Designing a minibinder against an AbiEi family antitoxin domain

The binder covers a largely hydrophobic surface made up of the target's N-terminal helix, an exposed strand edge, and the loops and helix beside them. The target is a type IV toxin-antitoxin system AbiEi family antitoxin domain-containing protein from Gammaproteobacteria, and the sequence may be just one domain of it.

Target sequence: MNDKIASLVDRGVLLPLKKGVYVLGSPWRQQPLCLPLIANNLYGPSCVSLEYALAWHGVIPEGVFTVTSVTSRRAKAYETSLGYYTYQHIPESLVLVGARMESVTEGKGHYLMAGPTKALCDKLLLTRNLRLASLTAMETFLEDDLRVDRAMLKNPEPEVVTQYLSAGHKVPLFRLLGQVLEQWS

Starting binder, 68 residues: MDPLEKFIEAAIEVARNSEPTEEDFEKLEKLFEKVDVPIKIILQNSGGRGVIEFSKKDGKARFKILYQ

A model of the two together, with the target as the first chain:
């Protein structure tokens, strides 16, 4: 770190996000940053998904403080003064499937956030050793293990599930997911 | 005063301004041109207008509204 930059960091004027990248620290920065936007720009190509996106849509009841993303690059994590940012690998063809462009307040900026269906698909894709053999087993997993509120999924995105299924990974799970989401809608 | 510190002082003033003008940002850009270290700074002003990335690499300054 350059000595001039190190002095500003020591005084709290600059906050490091990663090597070479800074924001103004509080109290000099008077508005909170949009954390999903930071996540998109900290390590890309990426899309905010998983638990953070599920919580953002109200699909699960937990507050999620780690900004969780998926990427076609190797997995990565950053511990910053703005919190933890994690990036999990998924196939490149799936990174943008079911992604939405969300606006920052005042409509000038956008960031990539998974819709609810993508966030679930990515969670299933990345859950190790998951074997579910029936619709009831999938419903139990979603509601009991993931704590999904089915009322928040009344508008499913079946084309998203179809694209994950067509990618050829965990095909039986995505068939079950598609059937459950259709049943819940 | 060191060019980076001059830029940072001006950036703090703009960050506090709820209605910065185009002239305010042009002044920041001119100050940032003089910064002599490689650095990237993400700045958001108090008016909530977008996020601006100021980037200096290989002696060249870039100014970019982040795709948000």
């Amino acid at each position: 770190m350059n000595d001039k930059i190190a002095s500003l960091v020591d005084r709290g004027v600059l906050l490091p996000l990663k090597k070479g990248v800074y924001v103004l620290g509080s109290p000099w920065r008077q508005q909170p940053l949009c954390l999903p936007l930071i996540a998109n720009n900290l390590y890309g190509p990426s899309c905010v998904s998983l638990e953070y996106a599920l919580a953002w849509h109200g699909v699960i009841p937990e507050g999620v403080f780690t900004v969780t993303s998926v990427t076609s690059r190797r997995a990565k994590a950053y511990e910053t003064s703005l919190g933890y940012y994690t990036y999990q690998h998924i196939p490149e063809s799936l990174v943008l499937v079911g992604a939405r462009m969300e606006s920052v307040t005042e409509g000038k900026g956008h960031y990539l956030m998974a819709g609810p269906t993508k966030a679930l698909c990515d969670k299933l894709l990345l859950t190790r050793n998951l074997r579910l053999a029936s619709l009831t087993a999938m419903e139990t997993f979603l509601e009991d293990d993931l704590r999904v509120d089915r009322a928040m999924l009344k508008n499913p995105e079946p084309e998203v599930v179809t694209q994950y299924l067509s990618a050829g990974h965990k095909v039986p799970l995505f068939r079950l997911l598609g059937q459950v989401l259709e049943q819940w809608s | 005063m060191d060019p980076l510190e001059k830029f940072i002082e001006a950036a703090i003033e703009v960050a506090r301004n709820s209605e910065p003008t185009e002239e305010d940002f042009e002044k920041l850009e001119k100050l940032f041109e003089k910064v002599d270290v490689p650095i990237k700074i993400i700045l958001q002003n108090s008016g909530g207008r977008g996020v601006i990335e100021f980037s200096k690499k290989d002696g060249k300054a870039r100014f970019k509204i982040l795709y948000q």

All structures and binding effects described here are computed, and it would take experiments to confirm them.

In the starting model, the binder's first helix lies against target K4, L8, L24 and W28. Its first strand pairs with the target through backbone hydrogen bonds, from binder K40 to target G20 and Y22 and from binder I42 to target Y22. Each step mutates the best design so far, initially the starting binder, and is compared with it.

Following D2N/Q68E, the target is predicted to be bound less well. Binder D2, in the N-terminal loop, forms a salt bridge with target K4, whereas the neutral asparagine only rests against that lysine. At the other end of the binder, Q68 lies on target V104, and the glutamate gives this up while hardly reaching target K108. Either loss could be responsible, and neither mutation is kept.

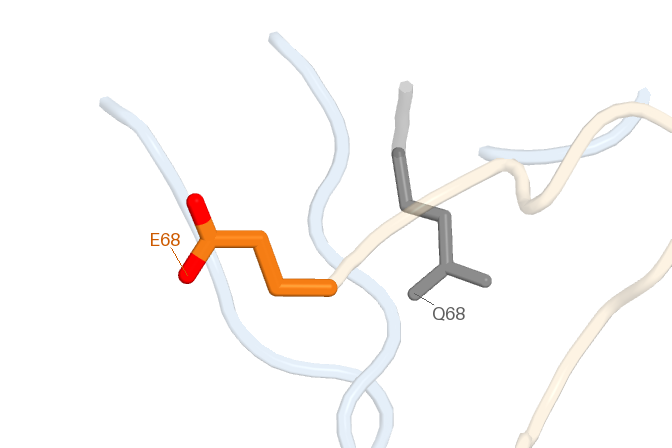
Q68E, with the old binder laid onto the new pose and no target residue near enough to draw; close-ups show old side chains in gray, new ones in orange and target residues in blue. Each close-up shows one of several predicted models, with close polar atoms joined by dashes; the description keeps to bonds found in a majority of the models.

In the next step, E5A/Q44R lowers predicted binding sharply. Binder E5, on the first helix, forms a salt bridge with target R11, which alanine cannot do. Binder Q44, on the first strand, hydrogen bonds to the backbone of target P32 and lies against target L33, a spot that may not suit a long, charged arginine. The variant has no reliable docked structure, so these explanations remain inferences, and the pair is dropped.

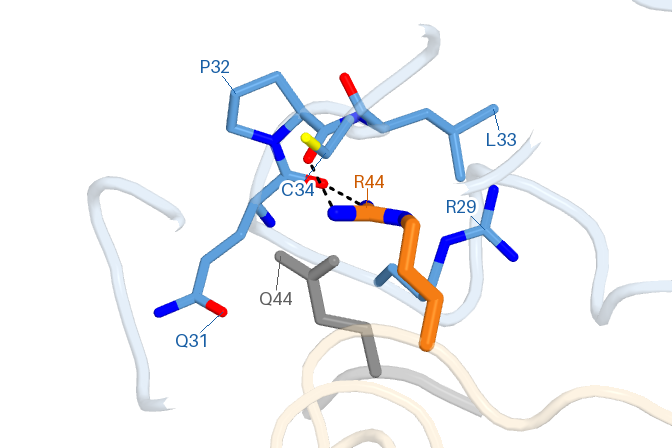
Q44R beside target R29, Q31, P32, L33 and C34.

P38F, applied to the starting binder, yields a much looser binder in the prediction. Binder P38 sits in the loop before the first strand and only grazes target I5, so lost contact hardly explains the result. Proline restricts the backbone and may help line the strand up with the target. With phenylalanine the model finds no convincing complex, and the proline stays.

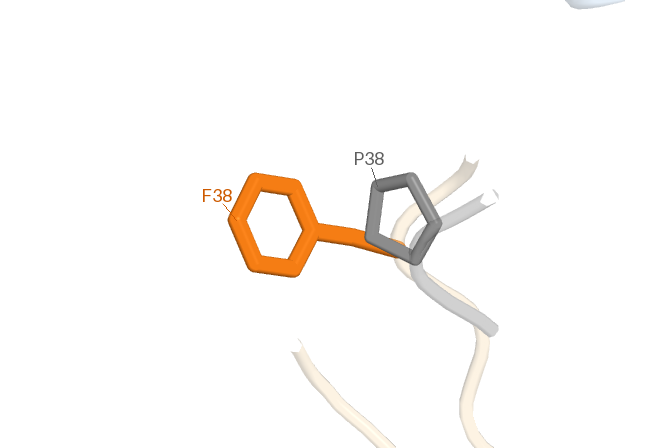
P38F, with no target residue near enough to draw.

I39K/L43E, when placed in the same binder, shifts computed binding very unfavorably. Binder I39, just before the first strand, packs against target I5 and Y22, while L43, within the strand, meets target L24. Both mutations put a charge where a nonpolar contact was, and burying an unpaired charge is usually costly. No dependable pose emerges and the blame cannot be divided, so both are discarded.

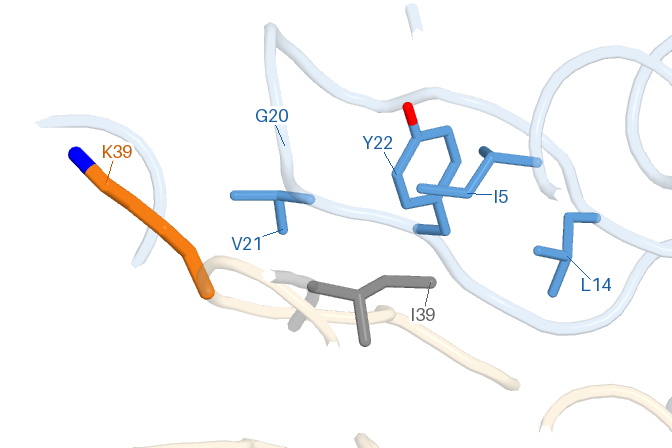
I39K, with the variant laid onto the earlier design's pose, near target I5, L14, G20, V21 and Y22.

Q44T leaves the binder's predicted hold on the target looser. Threonine still touches target L33, but the hydrogen bond to the backbone of target P32 disappears. This single mutation suggests that glutamine's length and amide group let it reach a partner that threonine cannot. Binder Q44 is retained.

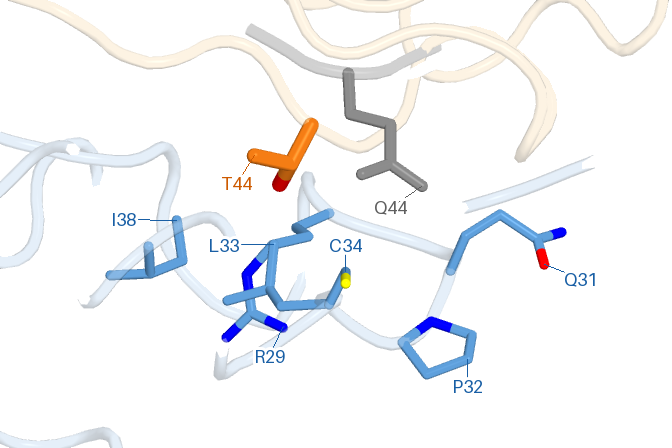
Q44T among target R29, Q31, P32, L33, C34 and I38.

Following R16E/I42V, the target is expected to be bound far more weakly. Binder R16, on the first helix, lies against target Q30, and the mutation reverses its charge. Binder I42 pairs with target Y22 through its backbone, which valine could also do, though with less side chain to bury. The complex cannot be modelled with confidence and the two effects cannot be separated, so neither mutation goes forward.

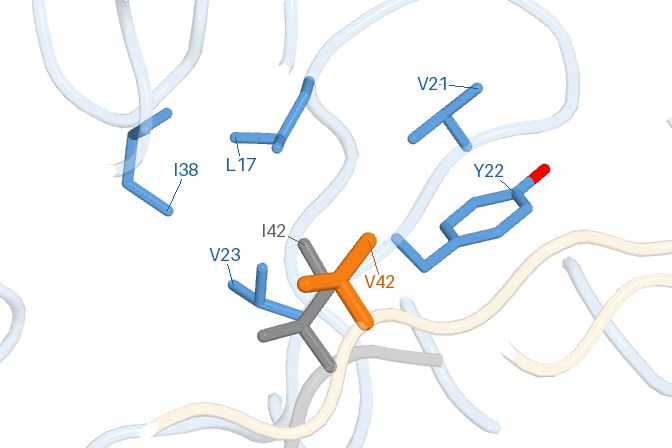
I42V near target L17, V21, Y22, V23 and I38.

Here I41L/I52V raises predicted binding. On the binder's first strand, I41 only brushes target Y22, whereas leucine packs against both Y22 and V23. Binder position 52, on the second strand, has no consistent target contact as either residue. Elsewhere, binder I42 gains contact with target V23, and binder S46 replaces R16 against target Q30. Leucine's different branching plausibly fits the strand edge better, though it is not tested alone. The pair becomes part of the best design so far.

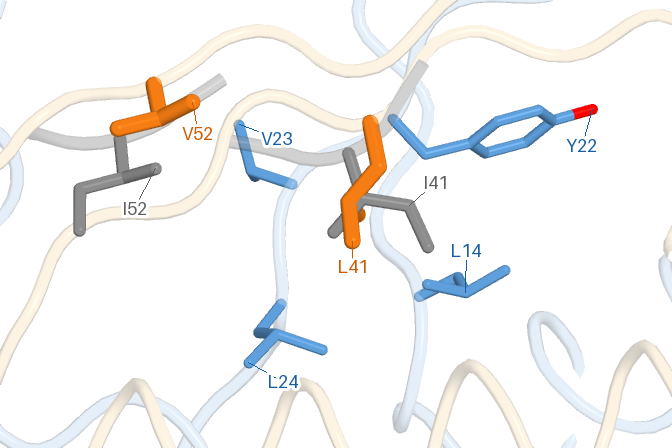
I41L/I52V, with target L14, Y22, V23 and L24.

V37D, applied to this new design, yields a binder predicted to be about equivalent. Binder V37, in the loop before the first strand, rests on target N2 and I5. Aspartate keeps the I5 contact and hydrogen bonds to N2, while binder R49 comes close to the similarly charged target K108. Gains and costs may cancel, and with no clear benefit the valine stays.

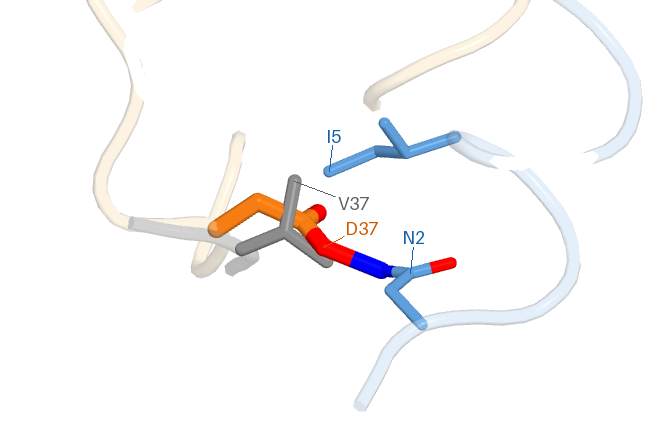
V37D beside target N2 and I5.

I42F/V51M, when placed in the best design so far, shifts modelled binding favorably. Binder I42 touches target V23 and I38. Phenylalanine keeps those contacts and the backbone pairing with target Y22, and also reaches target L17, V21 and N41, so the ring seems to fill a mostly hydrophobic hollow. On the binder's second strand, methionine adds target I38 to the L37 contact that V51 makes. Either mutation may contribute, and both are carried forward.

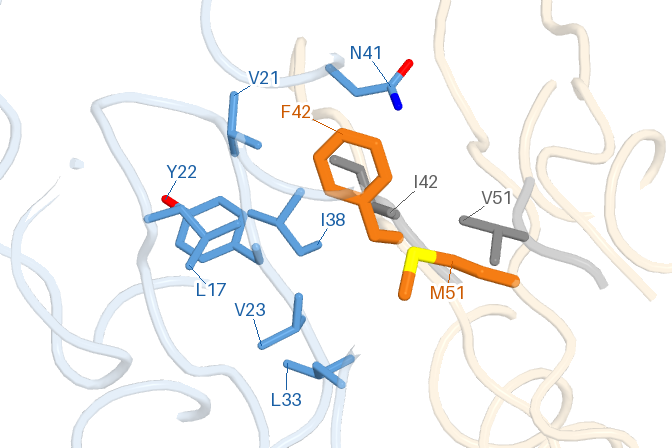
I42F/V51M among target L17, V21, Y22, V23, L33, I38 and N41.

G50T leaves the computed hold on the target tighter. Neither glycine nor threonine makes a stable target contact from this binder loop. Binder Q44 gains contact with target Q31, but binder S46 loses its contact with target Q30 and its backbone hydrogen bond to Q31, and binder M51 leaves target I38. These changes do not explain the gain, although replacing glycine may stiffen the loop. G50T joins the best design so far.

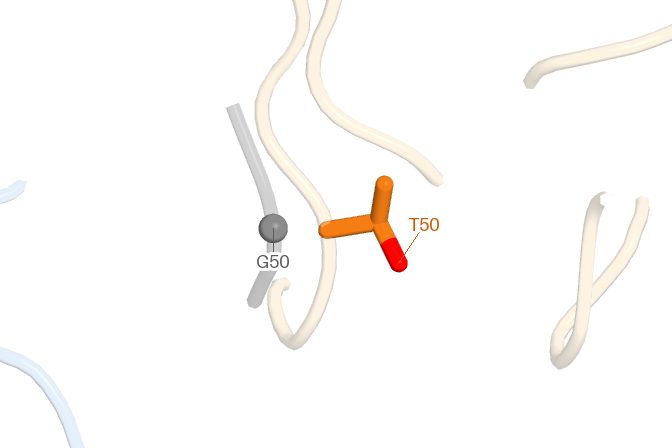
G50T, with no target residue near enough to draw.

Following G48E, the target is predicted to be bound less well. Binder G48, in the same loop, scarcely meets target Q31, while glutamate lies against it and binder Q44 loses its own contact there. Binder S46 regains its interactions with target Q30 and Q31, and F42 touches target I38. Added contacts therefore do not guarantee a better result. The loop may need glycine's backbone freedom at this position, and G48 stays.

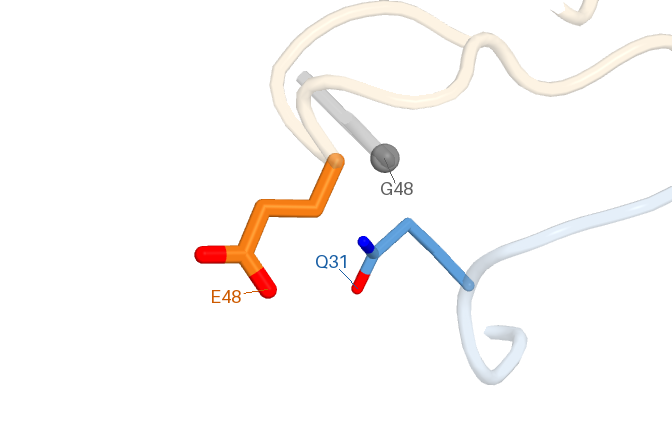
G48E next to target Q31.

Here E53Y keeps predicted binding roughly steady. From the binder's second strand, glutamate just skims target N41, and tyrosine makes only glancing contact with target V21 and N41. Binder F42 gains target I38, while binder Q44 loses target L33 and binder Y67 loses target G109. The new ring apparently finds little to pack against, and it is not adopted.

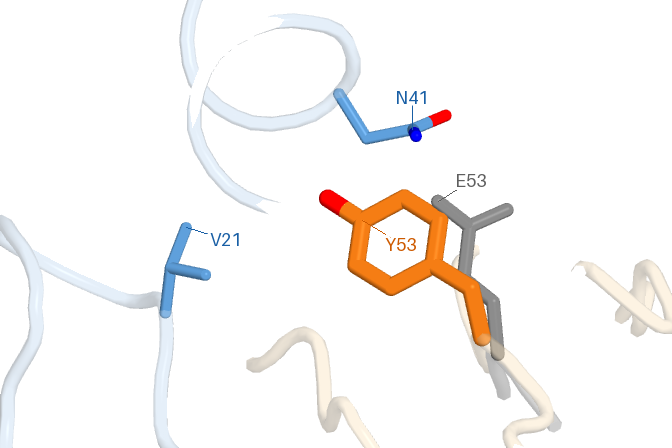
E53Y near target V21 and N41.

F42I, applied to the best design so far, yields a far looser binder in the model. Isoleucine preserves the backbone pairing with target Y22 and the contact with V23, but loses target L17, V21 and N41. Binder M51 also replaces L66 against target L37. Because the methionine is still present, this reversal isolates position 42 and supports the idea that the ring's reach matters. Phenylalanine stays.

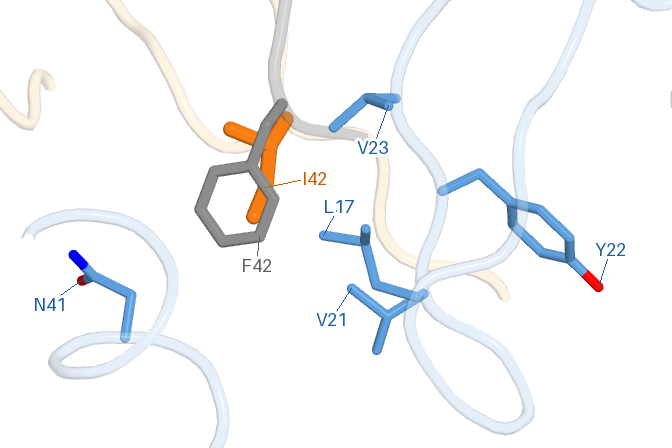
F42I among target L17, V21, Y22, V23 and N41.

K40Y, when placed in the best design so far, shifts predicted binding unfavorably. On the binder's first strand, lysine and tyrosine alike make backbone hydrogen bonds to target G20 and Y22 and rest on target V21. The contacts offer no explanation for the decline, and the mutation is set aside.

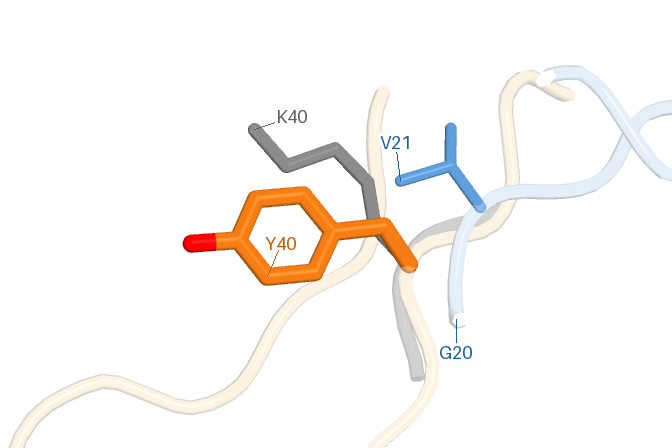
K40Y beside target G20 and V21.

K40L leaves the expected hold on the target about as it was. Leucine keeps the same backbone bonds and the contact with target V21, and binder F42 picks up target I38. The lysine's charge thus seems dispensable, which suggests that tyrosine's drawback is its bulky, rigid ring. With nothing gained, K40 remains.

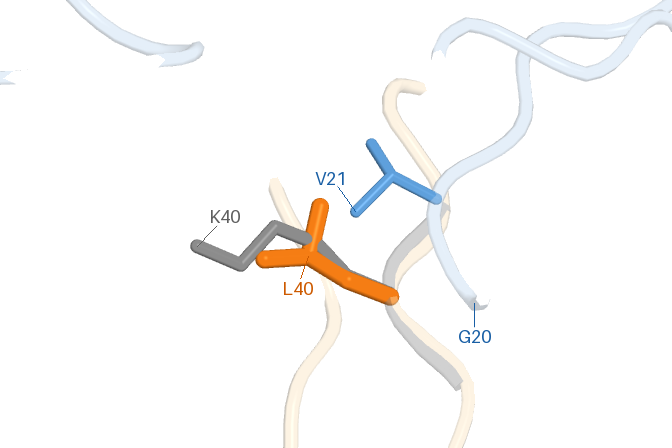
K40L beside target G20 and V21.

The best design overall carries I41L/I42F/G50T/V51M/I52V. It is predicted to bind far better than the starting binder, and its interface is modelled with confidence.

Final binder: MDPLEKFIEAAIEVARNSEPTEEDFEKLEKLFEKVDVPIKLFLQNSGGRTMVEFSKKDGKARFKILYQ

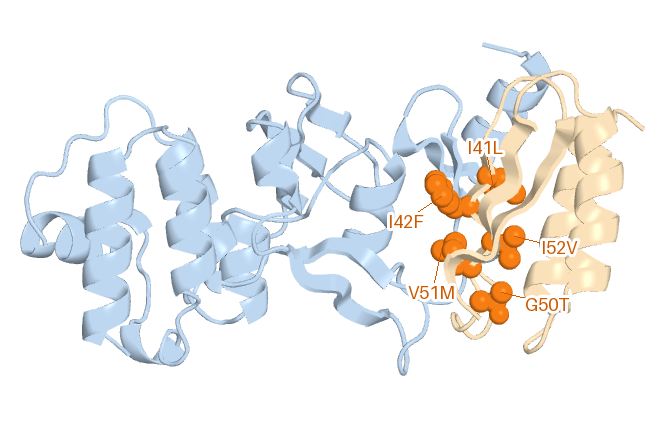
The whole final complex, with the target in pale blue, the binder in pale orange and side chains that differ from the start as orange spheres.

The predictions favor a binder that pairs its backbone with target G20 and Y22 and surrounds that pairing with nonpolar side chains. The clearest preferences are phenylalanine at binder position 42, against target L17, V21, V23 and N41, and glutamine at 44, reaching the backbone of target P32. Leucine at 41 appears to suit target Y22 and V23, although it arrived with another mutation. Binder I39 and L43 extend the hydrophobic contact, L4, I8 and I12 cover target I5, L8, L14, L24 and W28, and L66 and Y67 cover target L37 and V104.

In the binder's loops, the models favor proline at 38, glycine at 48 and threonine at 50, possibly for backbone shape. They tolerate aspartate at 37, leucine at 40 and tyrosine at 53 without rewarding them. They argue against isoleucine at 42, threonine at 44, tyrosine at 40 and, on the evidence of a paired mutation, introducing charges at 39 and 43.